Shaping a minibinder against ribosomal protein bS20

The binder covered a mostly helical surface on the small ribosomal subunit protein bS20 from Bradymonas sediminis. At one side of that surface stood a cluster of lysine and arginine. Beside it lay a patch of alanines and leucine, edged by glutamates and a short loop. The binder, an 86-residue miniprotein, met it with its second and third helices.

The target sequence: MVPTHDSAKKRVRQNAKRRLRNKDIRTRLTNCARSFEKTLAEGDIDAASTAAAKVESVYNRAVSKGVIPKARAARKISRVNQRLNAAKNA

The starting binder: SEKERKLEEIRREMEEIMEKAGVSKKKIIAMKAMLKLMAKPGARDPEDEEELRKLAEEFLKNFDEENRKKLRELIREYRRIAKENA

Modelled complex:
Amino acid sequence: MVPTHDSAKKRVRQNAKRRLRNKDIRTRLTNCARSFEKTLAEGDIDAASTAAAKVESVYNRAVSKGVIPKARAARKISRVNQRLNAAKNA
Amino acid sequence: SEKERKLEEIRREMEEIMEKAGVSKKKIIAMKAMLKLMAKPGARDPEDEEELRKLAEEFLKNFDEENRKKLRELIREYRRIAKENA
């Protein structure tokens, strides 16, 4: 059965919504990572700890929404925690 | 070892620049912790390398242009030596 005109319109609308959602999620990934980097560069360990928890939350959400692979999120979270711990123990 | 001596010399030079620039002790400690992470072997993942580069540039924002140029060159040399097998 060939898709109708109305089915094609629905598909275009749904793709547009998904693109906007995915862009928002990617923006949040970038923002939380940048915030962690800034707090770490300032030497503010308490702020860096809060930012690291935010990175974990945002990255795990991106995985559940299918925006990034689980393995990629796990590596990022691991690196963020390593860097936080190095700064705490310095 | 000769590698460790070279890395220590670079760290000391960076610390001198940071101290003369008046950067807080917390920032100096955080920079030194980052340098230790850069010296660890096995971080050959391109994504990890790019993230370390971004973190280094974030640290450099604490400094004026002249000191930023000096510190960037020292960080580049530090990373180069740290990756060498001694």
């Amino acid at each position: 059965m060939v898709p109708t005109h109305d089915s094609a319109k629905k598909r275009v609308r749904q793709n547009a919504k998904r693109r906007l959602r995915n862009k928002d999620i990617r923006t949040r990934l970038t923002n939380c990572a940048r915030s962690f980097e800034k707090t770490l560069a300032e030497g503010d360990i308490d702020a860096a700890s809060t930012a690291a928890a935010k990175v974990e939350s945002v990255y795990n959400r991106a995985v559940s929404k299918g925006v990034i692979p689980k393995a990629r999120a796990a590596r990022k979270i691991s690196r963020v925690n390593q860097r936080l711990n190095a700064a705490k123990n310095a | 070892s000769e590698k460790e001596r070279k890395l220590e010399e670079i760290r000391r030079e960076m610390e001198e620049i940071m101290e003369k620039a008046g950067v807080s002790k917390k920032k100096i400690i955080a920079m030194k912790a980052m340098l230790k992470l850069m010296a660890k072997p096995g971080a050959r993942d391109p994504e990890d390398e790019e993230e370390l580069r971004k973190l280094a540039e974030e640290f450099l924002k604490n400094f004026d242009e002249e000191n930023r140029k000096k510190l960037r060159e020292l960080i580049r040399e530090y990373r180069r030596i740290a990756k060498e097998n001694a």

Every structure and outcome here reflects how a prediction model saw the interface, and none came from a lab. Each mutant was compared with the parent, meaning the best design up to that point. All mutations were in the binder.

The first mutant was K40->I, at a loop lysine with no steady hold on the target. It seemed to diminish predicted affinity sharply, and the model could no longer place the binder with confidence. The contacts did not explain this, though a branched, greasy side chain may have suited the loop poorly.

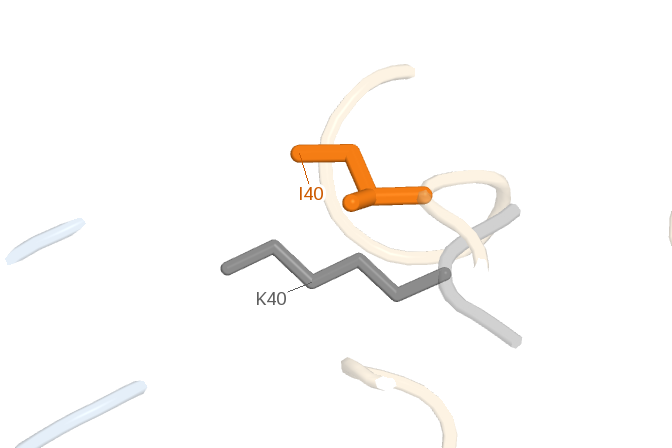
K40->I on the parent's pose, with no target residue near enough to draw; close-ups show the old side chain in gray, the new in orange and target residues in blue. Each close-up shows one of several predicted models, with close polar atoms joined by dashes; the discussion ignores those that don't recur across predictions.

E47->D shortened a third-helix glutamate that formed salt bridges with the target's R72 and R79 and also lay against R79. In silico, this was expected to lower affinity greatly. No reliable binding arrangement emerged. Aspartate keeps the charge but is one carbon shorter and less comfortable in a helix, so reach or local shape may have mattered along with charge.

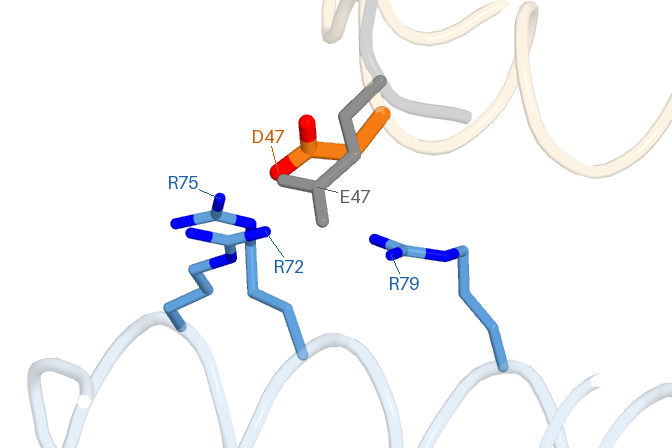
E47->D on the parent's pose, with target residues R72, R75 and R79.

F59->L replaced a third-helix phenylalanine that rested on the target's A41. For this variant, predicted binding deteriorated badly, and the binder's placement became uncertain. Leucine is also hydrophobic, but it may not have filled the space that the broad, flat ring occupied.

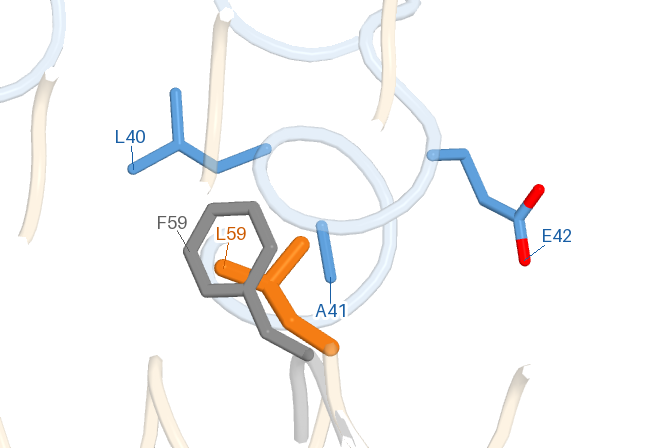
F59->L on the parent's pose, with target residues L40, A41 and E42.

A33->I enlarged a second-helix alanine that sat against the target's A86 and A87. The change increased the binder's predicted affinity. I33 kept the contact with A87, and its neighbors shifted. The binder's K26 gained a salt bridge to the target's D44, and its A30 settled against the target's A41 and E42. Meanwhile, binder residues K27, I29 and L37 lost touch with target residues E42, A90 and A86, respectively. The larger side chain plausibly filled spare room on a nonpolar patch and reseated the helix. This mutant became the parent.

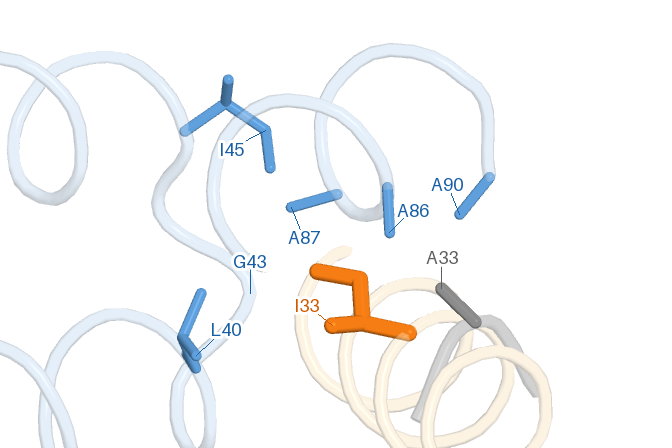
A33->I, with target residues L40, G43, I45, A86, A87 and A90.

A30->I made the same substitution one turn away, at the alanine now touching the target's A41 and E42. It seemed to weaken predicted binding severely, leaving no dependable model of the complex. An alanine at an interface can mark either spare room or a tight fit, and this one probably marked a tight fit.

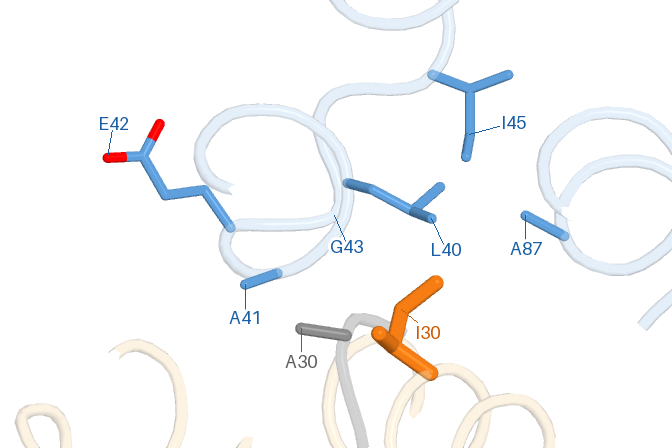
A30->I, with target residues L40, A41, E42, G43, I45 and A87.

K40->P returned to the loop lysine, which in this parent just grazed the target's Q82. In silico, the mutation lowered affinity. The proline made no lasting contact, and the binder's L52 came away from the target's R83. Since isoleucine had also fared badly here, the loop may have benefited from a flexible, polar residue, although the contacts offered little evidence.

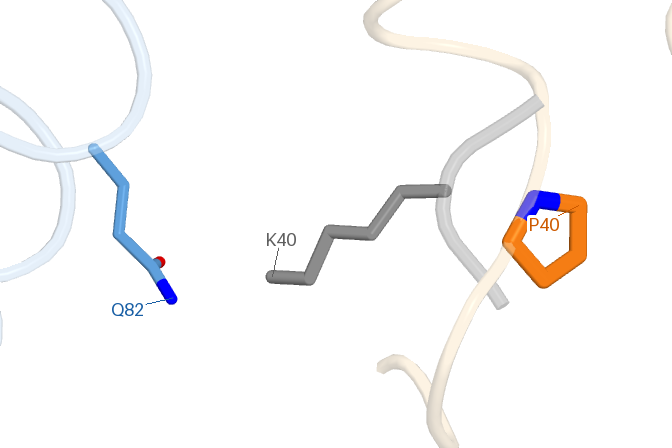
K40->P, with target residue Q82.

E58->I removed a third-helix glutamate that leaned on the target's K38 and A41. For this variant, binding was predicted to deteriorate. The isoleucine touched the target's E37 and A41 but not K38, and the binder's D48 stopped packing against the target's R79. A long acidic side chain was likely a better neighbor for the lysine, even without a salt bridge.

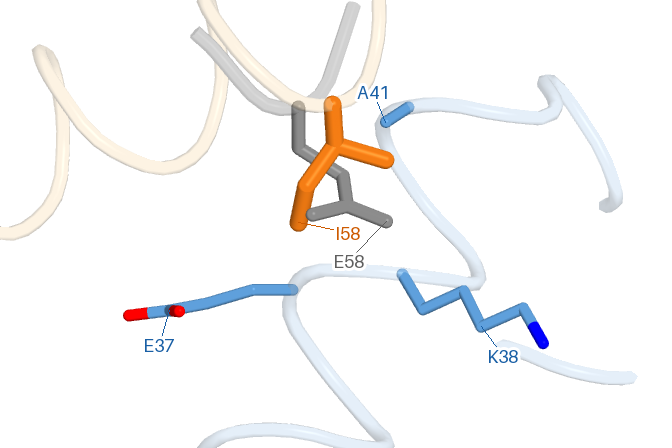
E58->I, with target residues E37, K38 and A41.

L55->I altered a third-helix leucine that nestled against the target's E37, L40 and A41, with a backbone hydrogen bond to E37. The change raised the binder's computed affinity. Isoleucine kept all three packing partners, though not the hydrogen bond. On the second helix, I33 now reached the target's L40 and I45, and K26 lay against the target's D44. Leucine and isoleucine differ only in where they branch, so the gain probably came from a shape that let both helices sit more snugly. The parent now carried A33->I/L55->I.

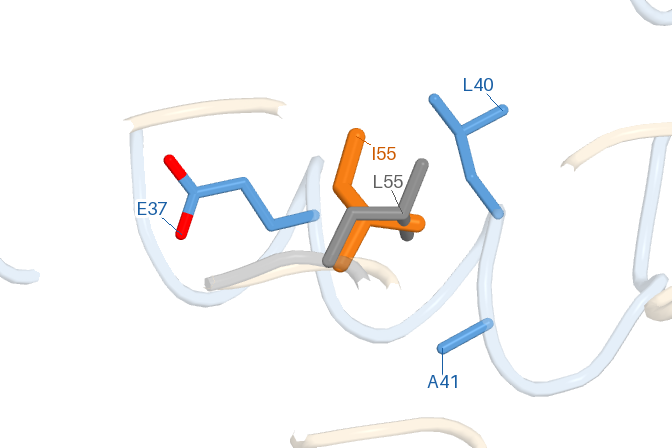
L55->I, with target residues E37, L40 and A41.

I55->K put a positive charge in place of that isoleucine, amid the target's E37, L40 and A41. It seemed to cut predicted affinity drastically, and the model found no convincing way to dock the binder. The nearby glutamate might have offered a partner, but burying a charge against leucine and alanine probably cost more than any pairing could repay.

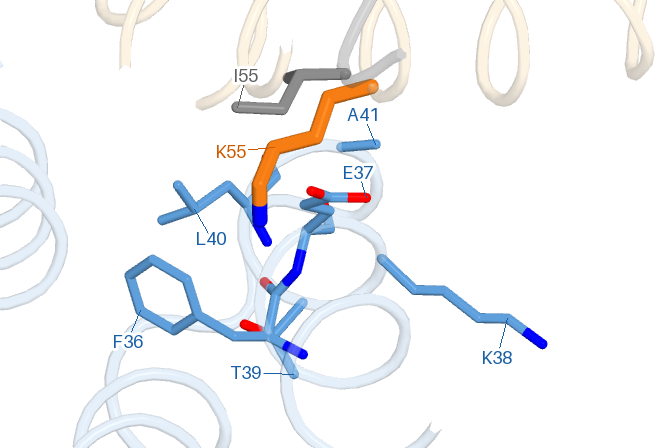
I55->K on the parent's pose, with target residues F36, E37, K38, T39, L40 and A41.

D45->E lengthened a loop aspartate that only brushed the target's R79. In silico, affinity fell steeply, with no trustworthy placement of the binder. So faint a contact could not account for that. Aspartates just ahead of a helix often cap it by hydrogen bonding to the backbone, and glutamate does this less well, so the cause may have been within the binder.

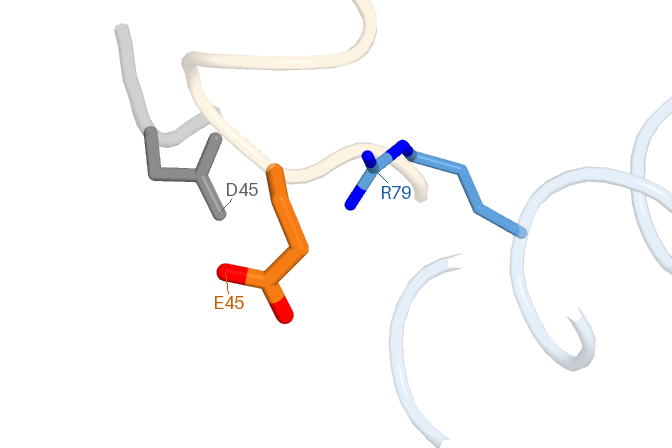
D45->E on the parent's pose, with target residue R79.

D48->S changed a third-helix aspartate that lay against the target's R79 and held R83 through a salt bridge and a backbone hydrogen bond. For this variant, predicted binding worsened greatly, and the complex could not be modeled with confidence. Serine can form hydrogen bonds, but it lacks the negative charge that presumably anchored this position between the arginines.

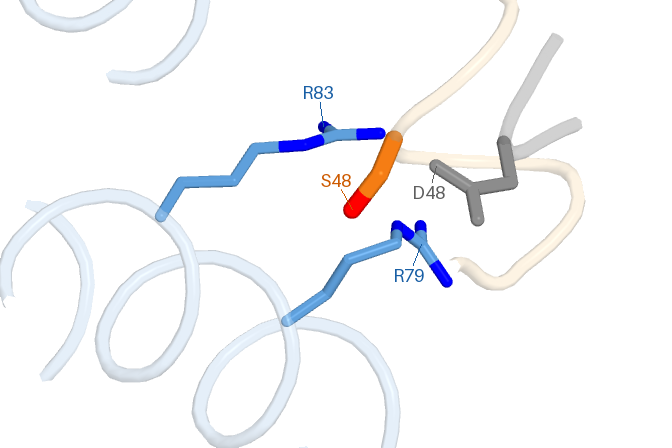
D48->S on the parent's pose, with target residues R79 and R83.

I55->Y brought an aromatic ring to the position touching the target's E37, L40 and A41. The change decreased the binder's predicted affinity by a wide margin. Its position on the target became uncertain, perhaps because a rigid ring with a polar tip could not fit where isoleucine had.

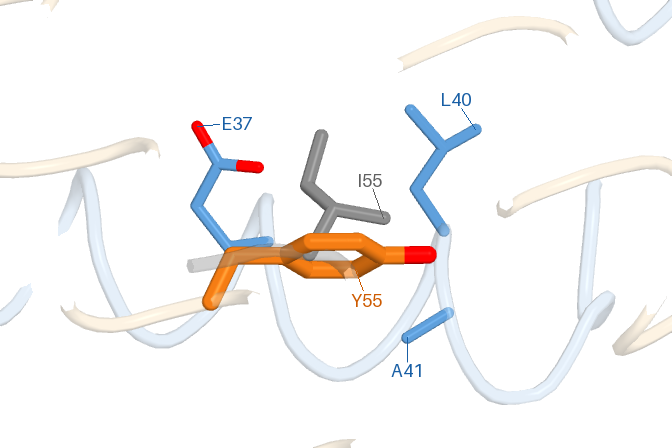
I55->Y, with target residues E37, L40 and A41.

F59->T swapped the phenylalanine over the target's A41 for a small polar residue. It seemed to diminish modeled affinity greatly, and no credible complex remained. Together with the leucine mutant, this suggested a need for the ring's bulk, whether to cover the target or to support the binder's own fold.

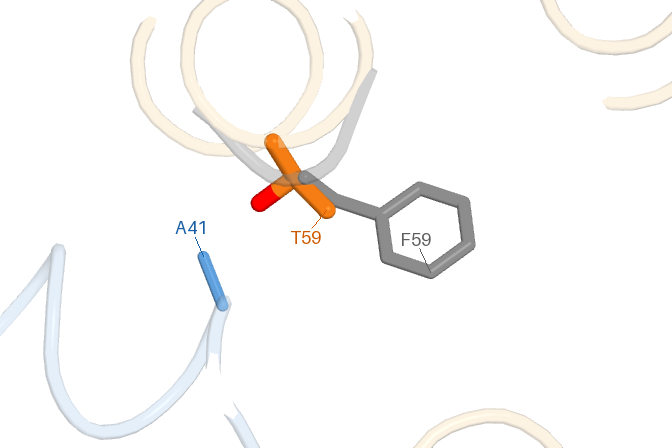
F59->T on the parent's pose, with target residue A41.

D48->R reversed the charge of the aspartate beside the target's R79 and R83. In silico, this was expected to lower affinity severely. The model offered no firm placement. Like serine, arginine gave up the salt bridge, and it probably added repulsion and crowding as well.

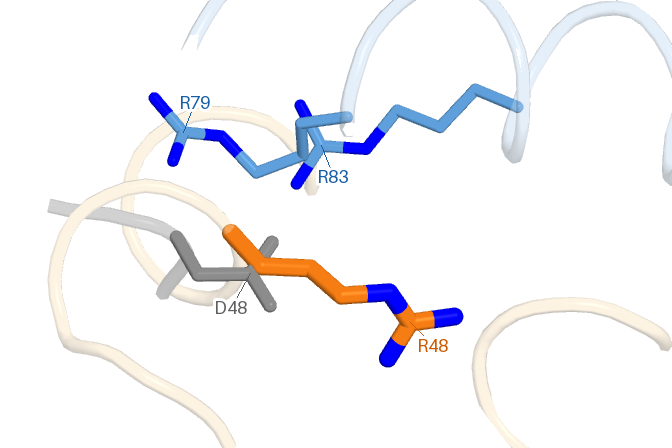
D48->R on the parent's pose, with target residues R79 and R83.

K54->R exchanged one basic residue for another on the third helix, where the lysine rested against the target's E37. For this variant, predicted binding improved. The arginine formed a salt bridge with E37 and lay against the target's R34, while the binder's I55 lost contact with the target's L40. The closeness to R34 brought like charges together, but arginine's flat, charge-spreading tip tolerates such neighbors fairly well, and the new salt bridge likely outweighed the cost. The parent became A33->I/K54->R/L55->I.

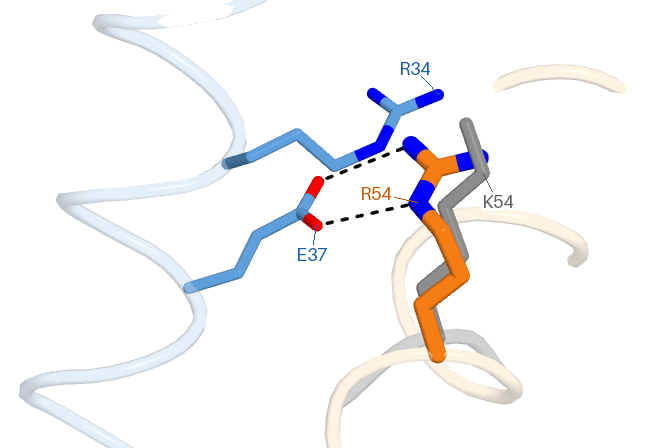
K54->R, with target residues R34 and E37.

A30->Q placed a longer, polar side chain at the alanine that, in this parent, touched the target's E42. The change greatly reduced the binder's predicted affinity and left its docking unresolved. Greasy isoleucine and polar glutamine had now fared alike here, which pointed to size as the likely problem.

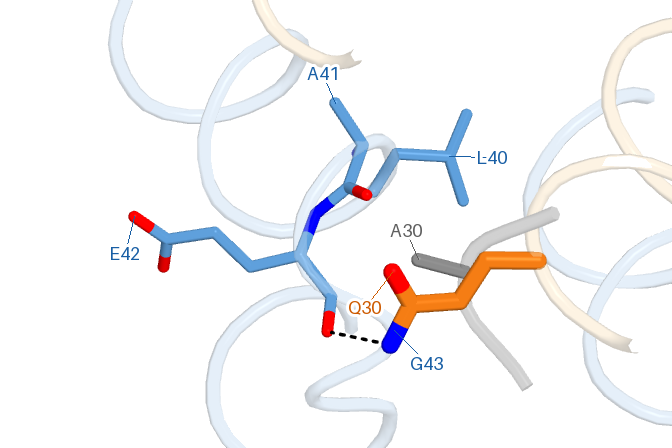
A30->Q, with target residues L40, A41, E42 and G43.

I55->W installed the largest side chain where isoleucine now met the target's E37 and A41. It seemed to erode predicted affinity badly, again without a reliable complex. Tryptophan is largely hydrophobic, so greasiness alone was evidently not enough. Across all the residues tried here, the best fit appeared to be compact, branched and nonpolar.

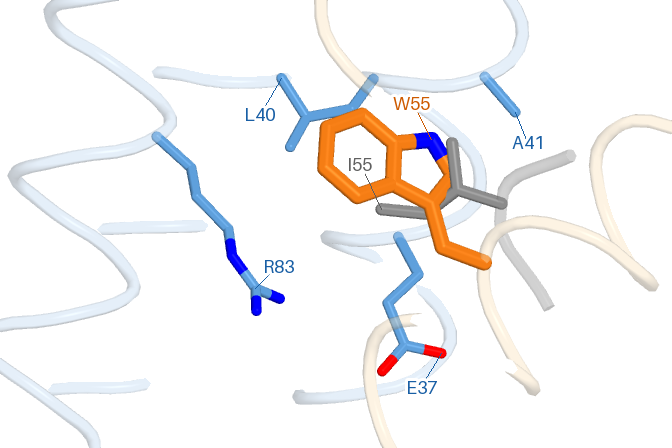
I55->W, with target residues E37, L40, A41 and R83.

Y78->F removed the hydroxyl from a fourth-helix tyrosine that made no consistent contact with the target. In silico, affinity stayed about the same. The phenylalanine also stayed clear of the target, which probably explained the indifference. Elsewhere, the binder's K26 and I33 stopped packing against the target's D44 and I45, respectively, and its D48 lost the backbone hydrogen bond to the target's R83. The parent was kept.

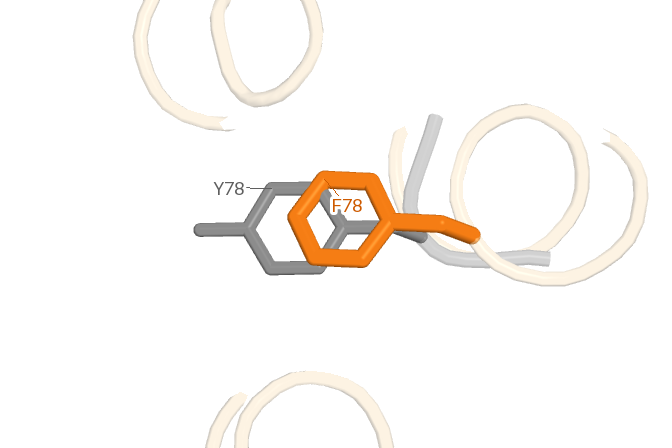
Y78->F, with no target residue near enough to draw.

The best design overall was A33->I/K54->R/L55->I. It was predicted to bind far better than the starting design, and its interface was modeled with confidence.

Its sequence: SEKERKLEEIRREMEEIMEKAGVSKKKIIAMKIMLKLMAKPGARDPEDEEELRRIAEEFLKNFDEENRKKLRELIREYRRIAKENA

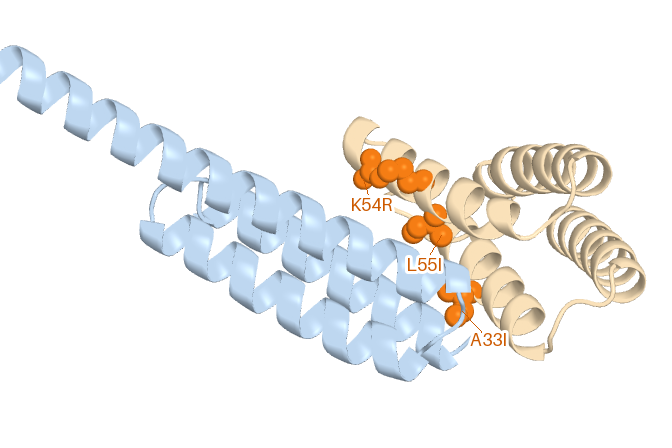
The final complex, with the target in pale blue, the binder in pale orange and the side chains that differ from the start as orange spheres.

Against this target, the predictions favored an acidic patch facing the basic cluster. The binder's E47, D48 and E51 together formed salt bridges with the target's K76, R79 and R83. E51 was never mutated, but shortening E47 or removing the charge of D48 was heavily disfavored. Farther along that helix, the predictions preferred arginine at binder position 54 to pair with the target's E37, and glutamate at 58 beside the target's K38.

On the nonpolar patch, they favored closely matched sizes: isoleucine at binder position 33 against the target's L40, I45 and A87, isoleucine at 55 against its E37 and A41, and a small alanine at 30 by its E42. The binder's K26 added a salt bridge to the target's D44 at the edge. The changes to avoid were bulk at binder position 30, a positive charge or an aromatic ring at 55, and a smaller residue in place of F59. The predictions also favored keeping the binder's loop residues K40 and D45, which, like F59, had no steady target contact in the final model yet had tolerated none of the substitutions tried.